A cysteine on a helix of peptidyl-tRNA hydrolase, from a bilaterian animal, marked the target site, with glutamates around it and hydrophobic strand residues alongside. The binder was a nanobody. All structures and binding outcomes here were predicted by computation, and none came from an assay.

Target sequence: MTSLVQYVVVRGDLYHKMKWPIGAMIAQACHACTSIICLYKDDPNVLEYTADLDNMRKVVLEAKDEENLCSLAEALQQNDVDSKLWIEQPENIATCLVTKPYKKEDVQRFFKNLKLFK

Starting nanobody: EVQVVESGGGLVQPGGSLRLSCAASGFTSGNIIMMMAWYRQAPGNQHERVAIILGGGSTSYRDSVKGRFTISRDNAKNTGYLQMNSLKSEDTAVYYCATLLIDLGPNGKLKTYWGQGTQVTVSS

A model of the two together, with the target as the first chain:
């Protein structure tokens, strides 16, 4: 069993305020997660994470709004934490931020103020 | 290279109005402006955010300017605006535009670009 997790941050306001259907919200996370695994397919963490396909753990959190999500993405980038910010077309809005798989202790400090997406 | 240039500052009497512009240029075809914000700094004070507009059009304002200032953007011109009405002496500051861009390439890099500032002076 791998100790690696993937953080998935969706925009809570899309669901709670703008009333996006739950299927549209799920699609955003799916886009971002598929994209980052492909982008980093040769990365040692990705290889370890996907070597046990039945145990690819994710933590799904919500950001307050687009500003919160983009600020988090910028903070990760500045600290060399590999991530993917999904930009939904044609609207050109950020919807979901995902990390490459990491040990929780290596990255959890960036996510401690976010709550689970419910 | 990406450049951000403010304009529209000046001297105005209390109660007057000014419209600041923030023109962003030098983008590649893969760049998107995610948000634009206005900050200000008076001598001896820290930077403070005045207003922000997000890609979807949502806005937020500092309490001291709500109802007096309006932020907007024209995406076709890559330009943001700050309409400042009912100006007060405490609004005197250098105003800076900040523009957050993302490159839509595979690794989507984010960067904030700042202008050099435009002086706003509210004085009798």
């Amino acid at each position: 069993m791998t100790s690696l997790v993937q953080y998935v941050v969706v925009r809570g306001d899309l669901y709670h305020k703008m009333k996006w259907p739950i299927g549209a919200m799920i699609a955003q996370a799916c886009h971002a997660c598929t994209s980052i695994i492909c982008l980093y397919k040769d990365d040692p963490n990705v290889l370890e994470y996907t070597a046990d396909l039945d145990n690819m753990r994710k933590v799904v959190l919500e950001a307050k709004d687009e500003e919160n999500l983009c600020s988090l993405a910028e903070a990760l980038q500045q600290n060399d934490v590999d991530s993917k910010l999904w930009i939904e077309q044609p609207e050109n809005i950020a919807t979901c931020l995902v990390t490459k798989p990491y040990k929780k202790e290596d990255v959890q400090r960036f996510f401690k103020n976010l709550k689970l997406f419910k | 290279e990406v450049q951000v240039v403010e304009s529209g500052g000046g001297l105005v009497q209390p109660g007057g109005s000014l419209r600041l512009s923030c023109a962003a240029s030098g983008f590649t075809s893969g760049n998107i402006i995610m948000m634009m914000a206005w900050y200000r700094q008076a001598p001896g004070n820290q930077h403070e955010r005045v207003a922000i507009i997000l890609g979807g059009g949502s806005t937020s304002y500092r309490d001291s300017v709500k109802g007096r200032f309006t932020i907007s953007r024209d995406n076709a011109k890559n330009t943001g605006y700050l309409q400042m009405n009912s100006l007060k002496s405490e609004d005197t500051a250098v105003y800076y535009c900040a523009t957050l861009l993302i490159d839509l390439g595979p690794n989507g890099k984010l960067k904030t670009y700042w202008g050099q500032g435009t002086q706003v002076t509210v004085s009798s």

Numbering ran sequentially along each chain, without an antibody scheme. At the start, the nanobody's CDR1 touched target Cys70, Ile87, Asn92 and Ala94. CDR2 lay against target Glu66 and Glu67, with framework Arg49 salt-bridged to the latter. CDR3 reached target Ala73, Glu74, Gln77, Leu85 and Ile87.

Mutant 1 was Met34→Ile/Lys111→Arg. Met34 in CDR1 had rested on target Ile87 and Ala94, while Lys111 in CDR3 had no stable partner. Incorporating the pair left predicted affinity about the same, so the starting design remained the current lead. Ile34 met target Cys70, Leu85 and Ile87, and Arg111 grazed Gln77. The pose shifted, gaining helix contacts and losing strand contacts elsewhere, which may have cancelled out.

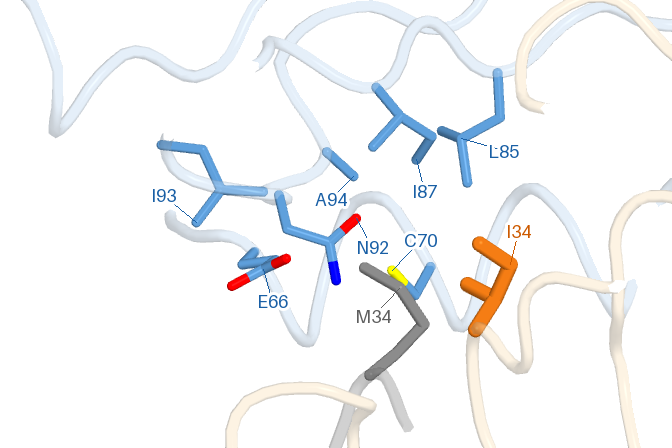
Met34→Ile near target Cys70, Leu85, Ile87 and Ala94, with the old side chain gray, the new one orange and target residues blue. In every panel, a dashed line is a polar contact in that particular model; a bond that most other predictions lack is treated as absent in the text.

Mutant 2 was Met34→Leu, replacing the same methionine over target Ile87 and Ala94. The bottom line was greatly improved predicted binding, and it became the current lead. Leu34 lightly touched target Glu66, Cys70, Leu85, Ile87, Asn92 and Ala94. Leucine's compact shape may have suited the space between helix and strands, though such light contacts did not explain the size of the gain.

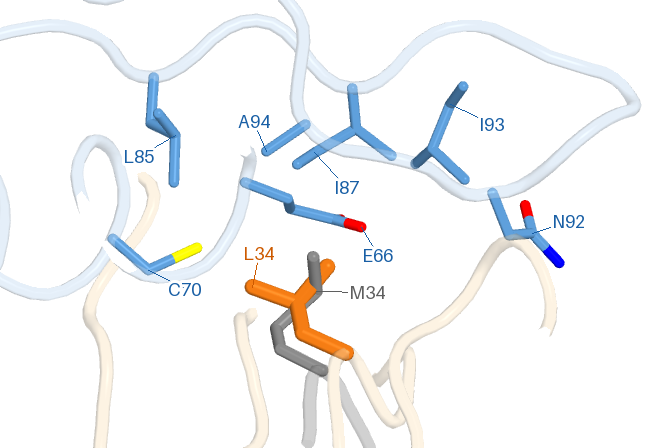
Met34→Leu among target Glu66, Cys70, Leu85, Ile87, Asn92 and Ala94.

Mutant 3 examined Met35→Gln/Gly56→Asp. Met35 in CDR1 had leaned on target Cys70, and Gly56 in CDR2 had skimmed Glu66 and Ile93. Modelled binding was diminished. Gln35 made only faint helix contacts. Asp56 formed a salt bridge with target Arg11 and touched Met18, but sat near Asp13 and Glu66. Charge repulsion or the weakened Cys70 contact could have been responsible.

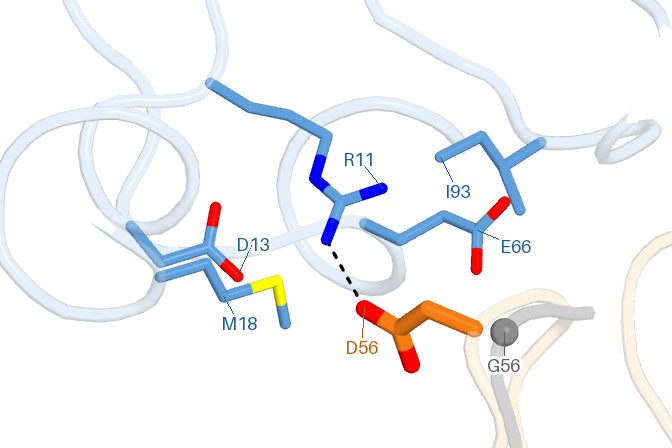
Gly56→Asp with target Arg11, Asp13, Met18 and Glu66.

Mutant 4, Gly56→Arg/Thr112→Leu, changed that glycine again, along with a CDR3 threonine that had brushed target Glu74. Its effect, relative to the current lead, was to reduce computed binding. Arg56 hydrogen-bonded to the backbone of target Glu91 and lay on Ile93, while Leu112 met Glu74, Gln77 and Gln78. The pose shifted, and binder Ile32, Ile102 and Leu104 lost strand contacts, perhaps outweighing the gains.

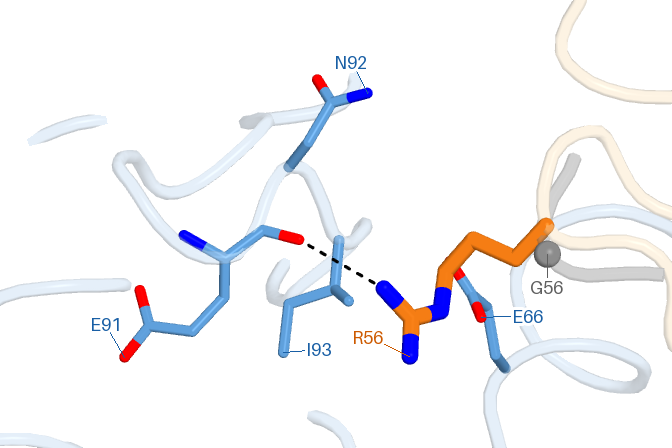
Gly56→Arg near target Glu91 and Ile93, with the old binder superposed on the new pose.

Mutant 5 was Gly56→Tyr/Leu110→Ile. Whereas Gly56 had made only glancing contacts, Leu110 in CDR3 had packed against target Ala73, Glu74 and Leu85, with a backbone hydrogen bond to Gln77. This mutant was expected to bind less tightly than the current lead. Tyr56 rested on target Glu91, and Ile110 kept the hydrogen bond but traded Leu85 for Cys70. Either the added bulk or the altered branching might have been costly.

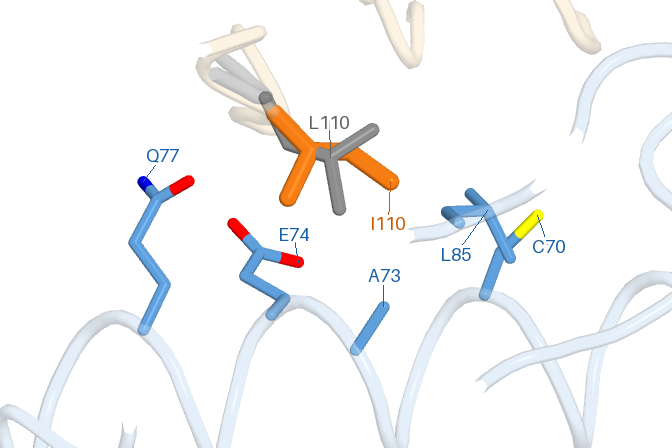
Leu110→Ile with target Cys70, Ala73, Glu74, Gln77 and Leu85.

Mutant 6, Gly55→Lys/Leu110→Thr, replaced the same leucine and a CDR2 glycine that had lain lightly against target Glu66, Glu91, Asn92 and Ile93. Incorporating both sharply reduced predicted affinity. No reliable pose emerged, so crowding at binder position 55 and lost hydrophobic packing at 110 remained conjectures.

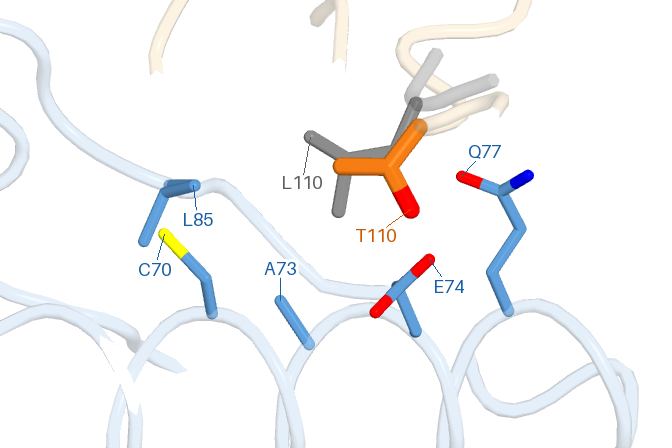
Leu110→Thr placed on the earlier design's pose, near target Ala73, Glu74, Gln77 and Leu85.

Mutant 7 was Leu110→Ser/Thr112→Ser, shortening two side chains that had met the target helix around Glu74. The result was far poorer predicted binding. The nanobody could not be placed with confidence. Serine probably could not replace leucine's nonpolar surface, although the two substitutions were not separated.

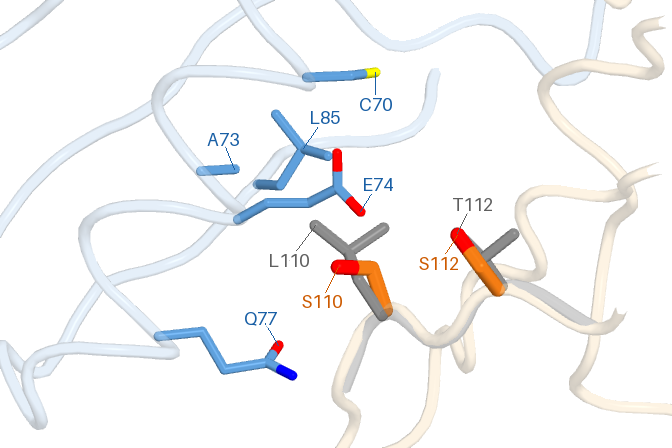
Leu110→Ser/Thr112→Ser placed on the earlier design's pose, near target Ala73, Glu74 and Gln77.

Mutant 8 examined Gly55→Ile alone, where the glycine had grazed target Glu66 and Glu91 through Ile93. Modelled binding was greatly diminished, again without a trustworthy pose. A bulky, branched side chain presumably did not fit there, or distorted the loop.

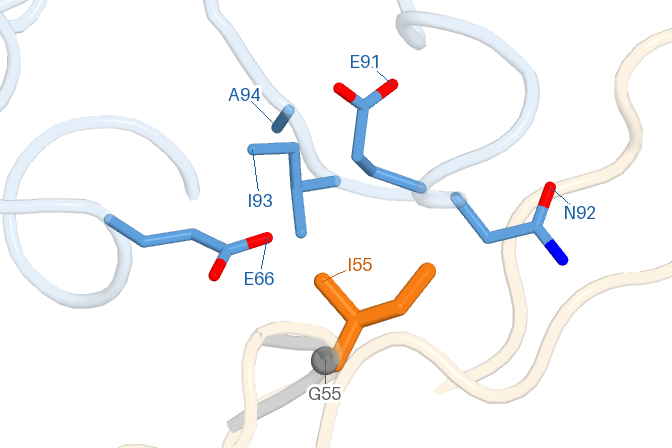
Gly55→Ile placed on the earlier design's pose, near target Glu66, Glu91, Asn92 and Ile93.

Mutant 9 was Gly105→Trp, at a CDR3 position just in reach of target Lys84. It did essentially nothing to computed binding and was not retained. Trp105 found no lasting partner, suggesting that the ring faced solvent.

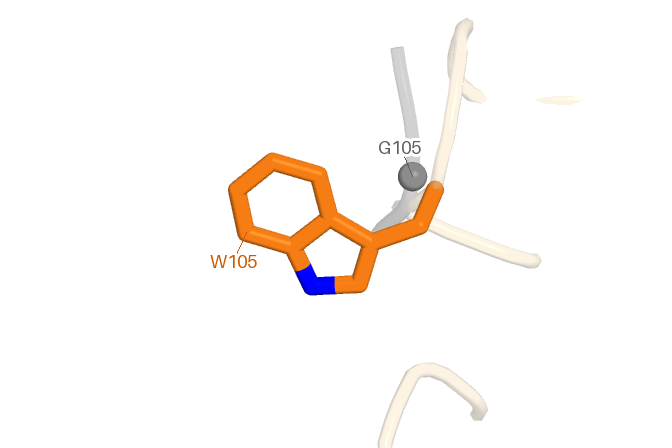
Gly105→Trp, with no target residue close enough to be drawn.

Mutant 10, Leu110→Val, returned to the leucine spanning target Ala73, Glu74 and Leu85. Taken alone, this substitution was predicted to give looser binding than the current lead. Val110 kept the helix contacts and the backbone bond to target Gln77 but lost Leu85. Valine was probably too short, and a new backbone hydrogen bond from binder Thr112 to target Glu74 did not compensate.

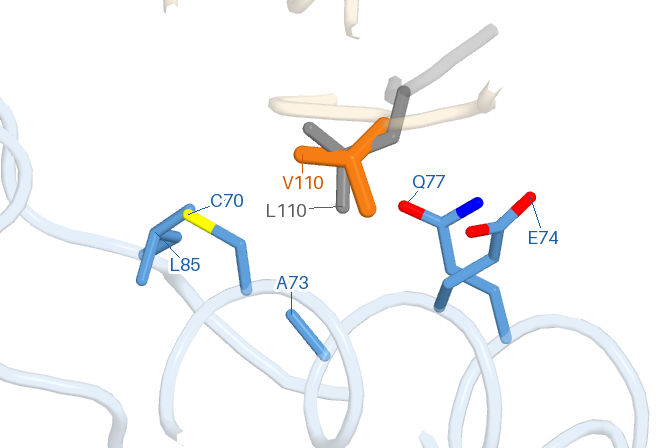
Leu110→Val with target Ala73, Glu74, Gln77 and Leu85.

Mutant 11 was Ser60→Asn/Pro106→Arg. Ser60 in CDR2 had lacked a consistent contact, and Pro106 in CDR3 had brushed target Leu39 and Lys84. Incorporating the pair boosted predicted affinity, and both joined Leu34 in the current lead. Neither new residue engaged the target steadily. Binder Leu100 gained contact with target Glu74, while binder Leu104 lost Ile87. These contacts did not clearly explain the improvement.

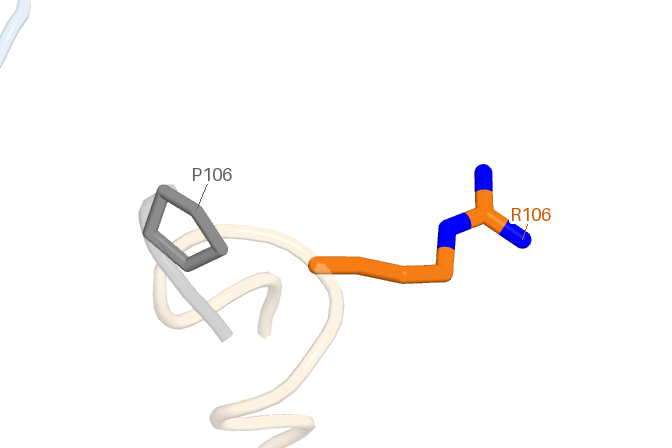
Pro106→Arg, with the old binder superposed on the new pose and no target residue near enough to be drawn.

Mutant 12 was Leu54→Met/Gly55→Ser in CDR2. Leu54 had only grazed target Glu66 and Glu67, and Gly55 had skimmed Glu66 and Ile93. The bottom line was improved predicted binding, and both substitutions entered the current lead. Met54 packed against target Glu66, Glu67 and Cys70, while Ser55 hydrogen-bonded to Glu66 and the Asn92 backbone. The backbone of binder Gly56 also bonded to Glu66, and Leu34 took over from Met35 on target Cys70. A small hydroxyl side chain bridging helix and strand may have helped, as may methionine's flexible reach, but neither was tested alone.

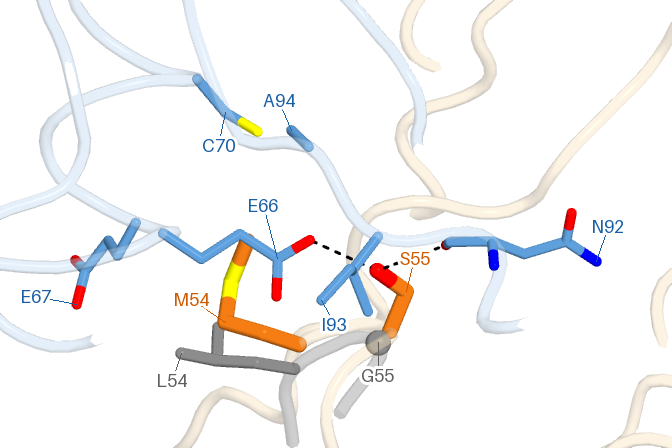
Leu54→Met/Gly55→Ser with target Glu66, Glu67, Cys70 and Asn92.

Mutant 13 examined Gly105→Ala/Asn107→Lys in CDR3. Gly105 by then had no regular partner, and Asn107 had rested on target Leu39. Modelled binding was largely unaffected, and the current lead stood. Ala105 made no stable contact and Lys107 only brushed Leu39, suggesting that this edge contributed little.

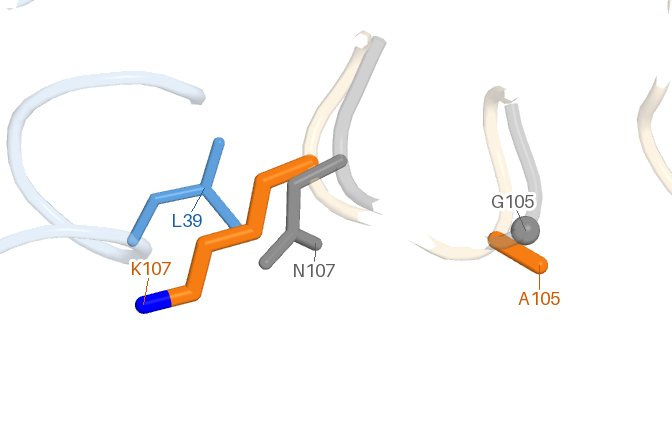
Gly105→Ala/Asn107→Lys with target Leu39.

Mutant 14 was Leu104→Phe/Leu110→Met. In the current lead, Leu104 was back on target Ile87, and Leu110 lay on Ala73 and Glu74 with its backbone bond to Gln77. The pair's effect was to reduce computed binding. Both new residues kept the same partners, so the contacts did not explain the loss, though a poorer shape fit was possible.

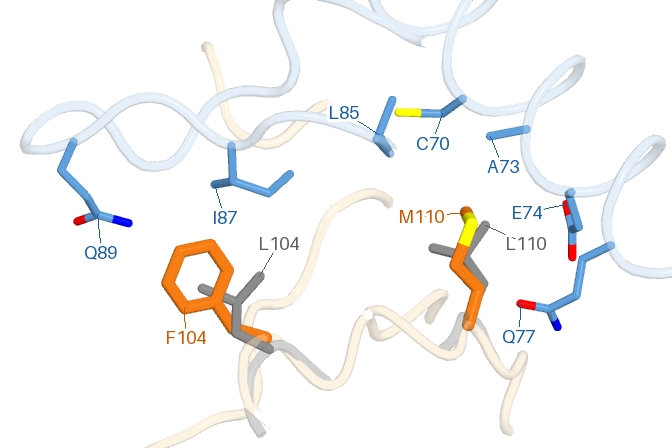
Leu104→Phe/Leu110→Met with target Ala73, Glu74, Gln77 and Ile87.

Mutant 15 was Gly108→Gln, at a CDR3 glycine in slight contact with target Gln77. It was expected to bind about as tightly as the current lead and was not carried forward. Gln108 lay against target Leu85 and hydrogen-bonded to its backbone, while binder Arg106 replaced Asn107 on target Leu39. The cost of ordering and desolvating glutamine may have offset the new bond.

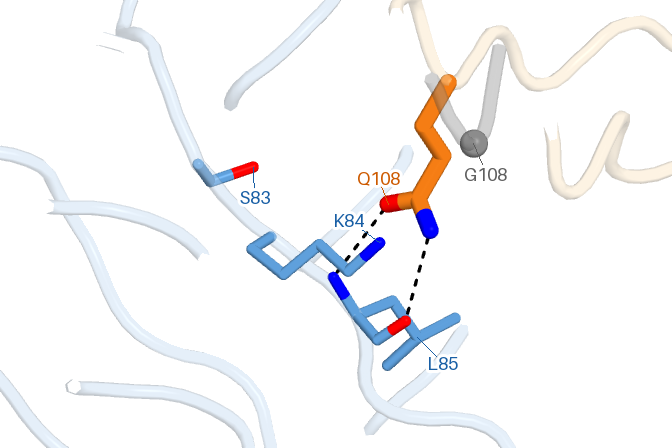
Gly108→Gln with target Ser83, Lys84 and Leu85.

The best design overall was mutant 12, carrying Met34→Leu/Leu54→Met/Gly55→Ser/Ser60→Asn/Pro106→Arg. It was predicted to bind far better than the start. Its interface was confidently modelled and included a hydrogen bond from binder Asn60 to target Glu67, not seen when that asparagine was introduced.

Final nanobody: EVQVVESGGGLVQPGGSLRLSCAASGFTSGNIILMMAWYRQAPGNQHERVAIIMSGGSTNYRDSVKGRFTISRDNAKNTGYLQMNSLKSEDTAVYYCATLLIDLGRNGKLKTYWGQGTQVTVSS

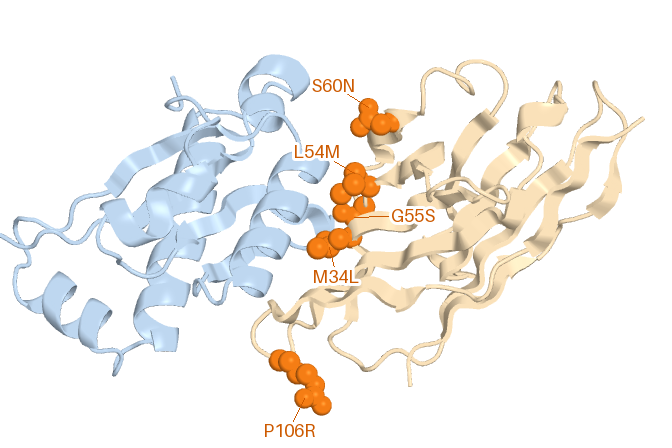
The whole final complex, with the target pale blue, the binder pale orange and side chains that differ from the start as orange spheres.

The predictions favored a binder that covered both the Cys70 helix and the neighboring strands. Leucine was preferred at binder position 34, beside target Cys70, and at 110, over Ala73 and Glu74, while binder Ile102 and Leu104 covered the hydrophobic patch of target Leu85 and Ile87. Around target Glu66 and Glu67, the favored arrangement paired flexible Met54 with small, hydrogen-bonding Ser55, and retained Gly56 and the Arg49 salt bridge. Asn60 and Arg106 were favored together, for unclear reasons, and the substitutions at 105 and 108 offered no predicted gain. The models argued against bulk at binder position 55 and a shorter side chain at 110. Polar residues at 110 and larger residues at 56 also looked best avoided, although those appeared only in double mutants.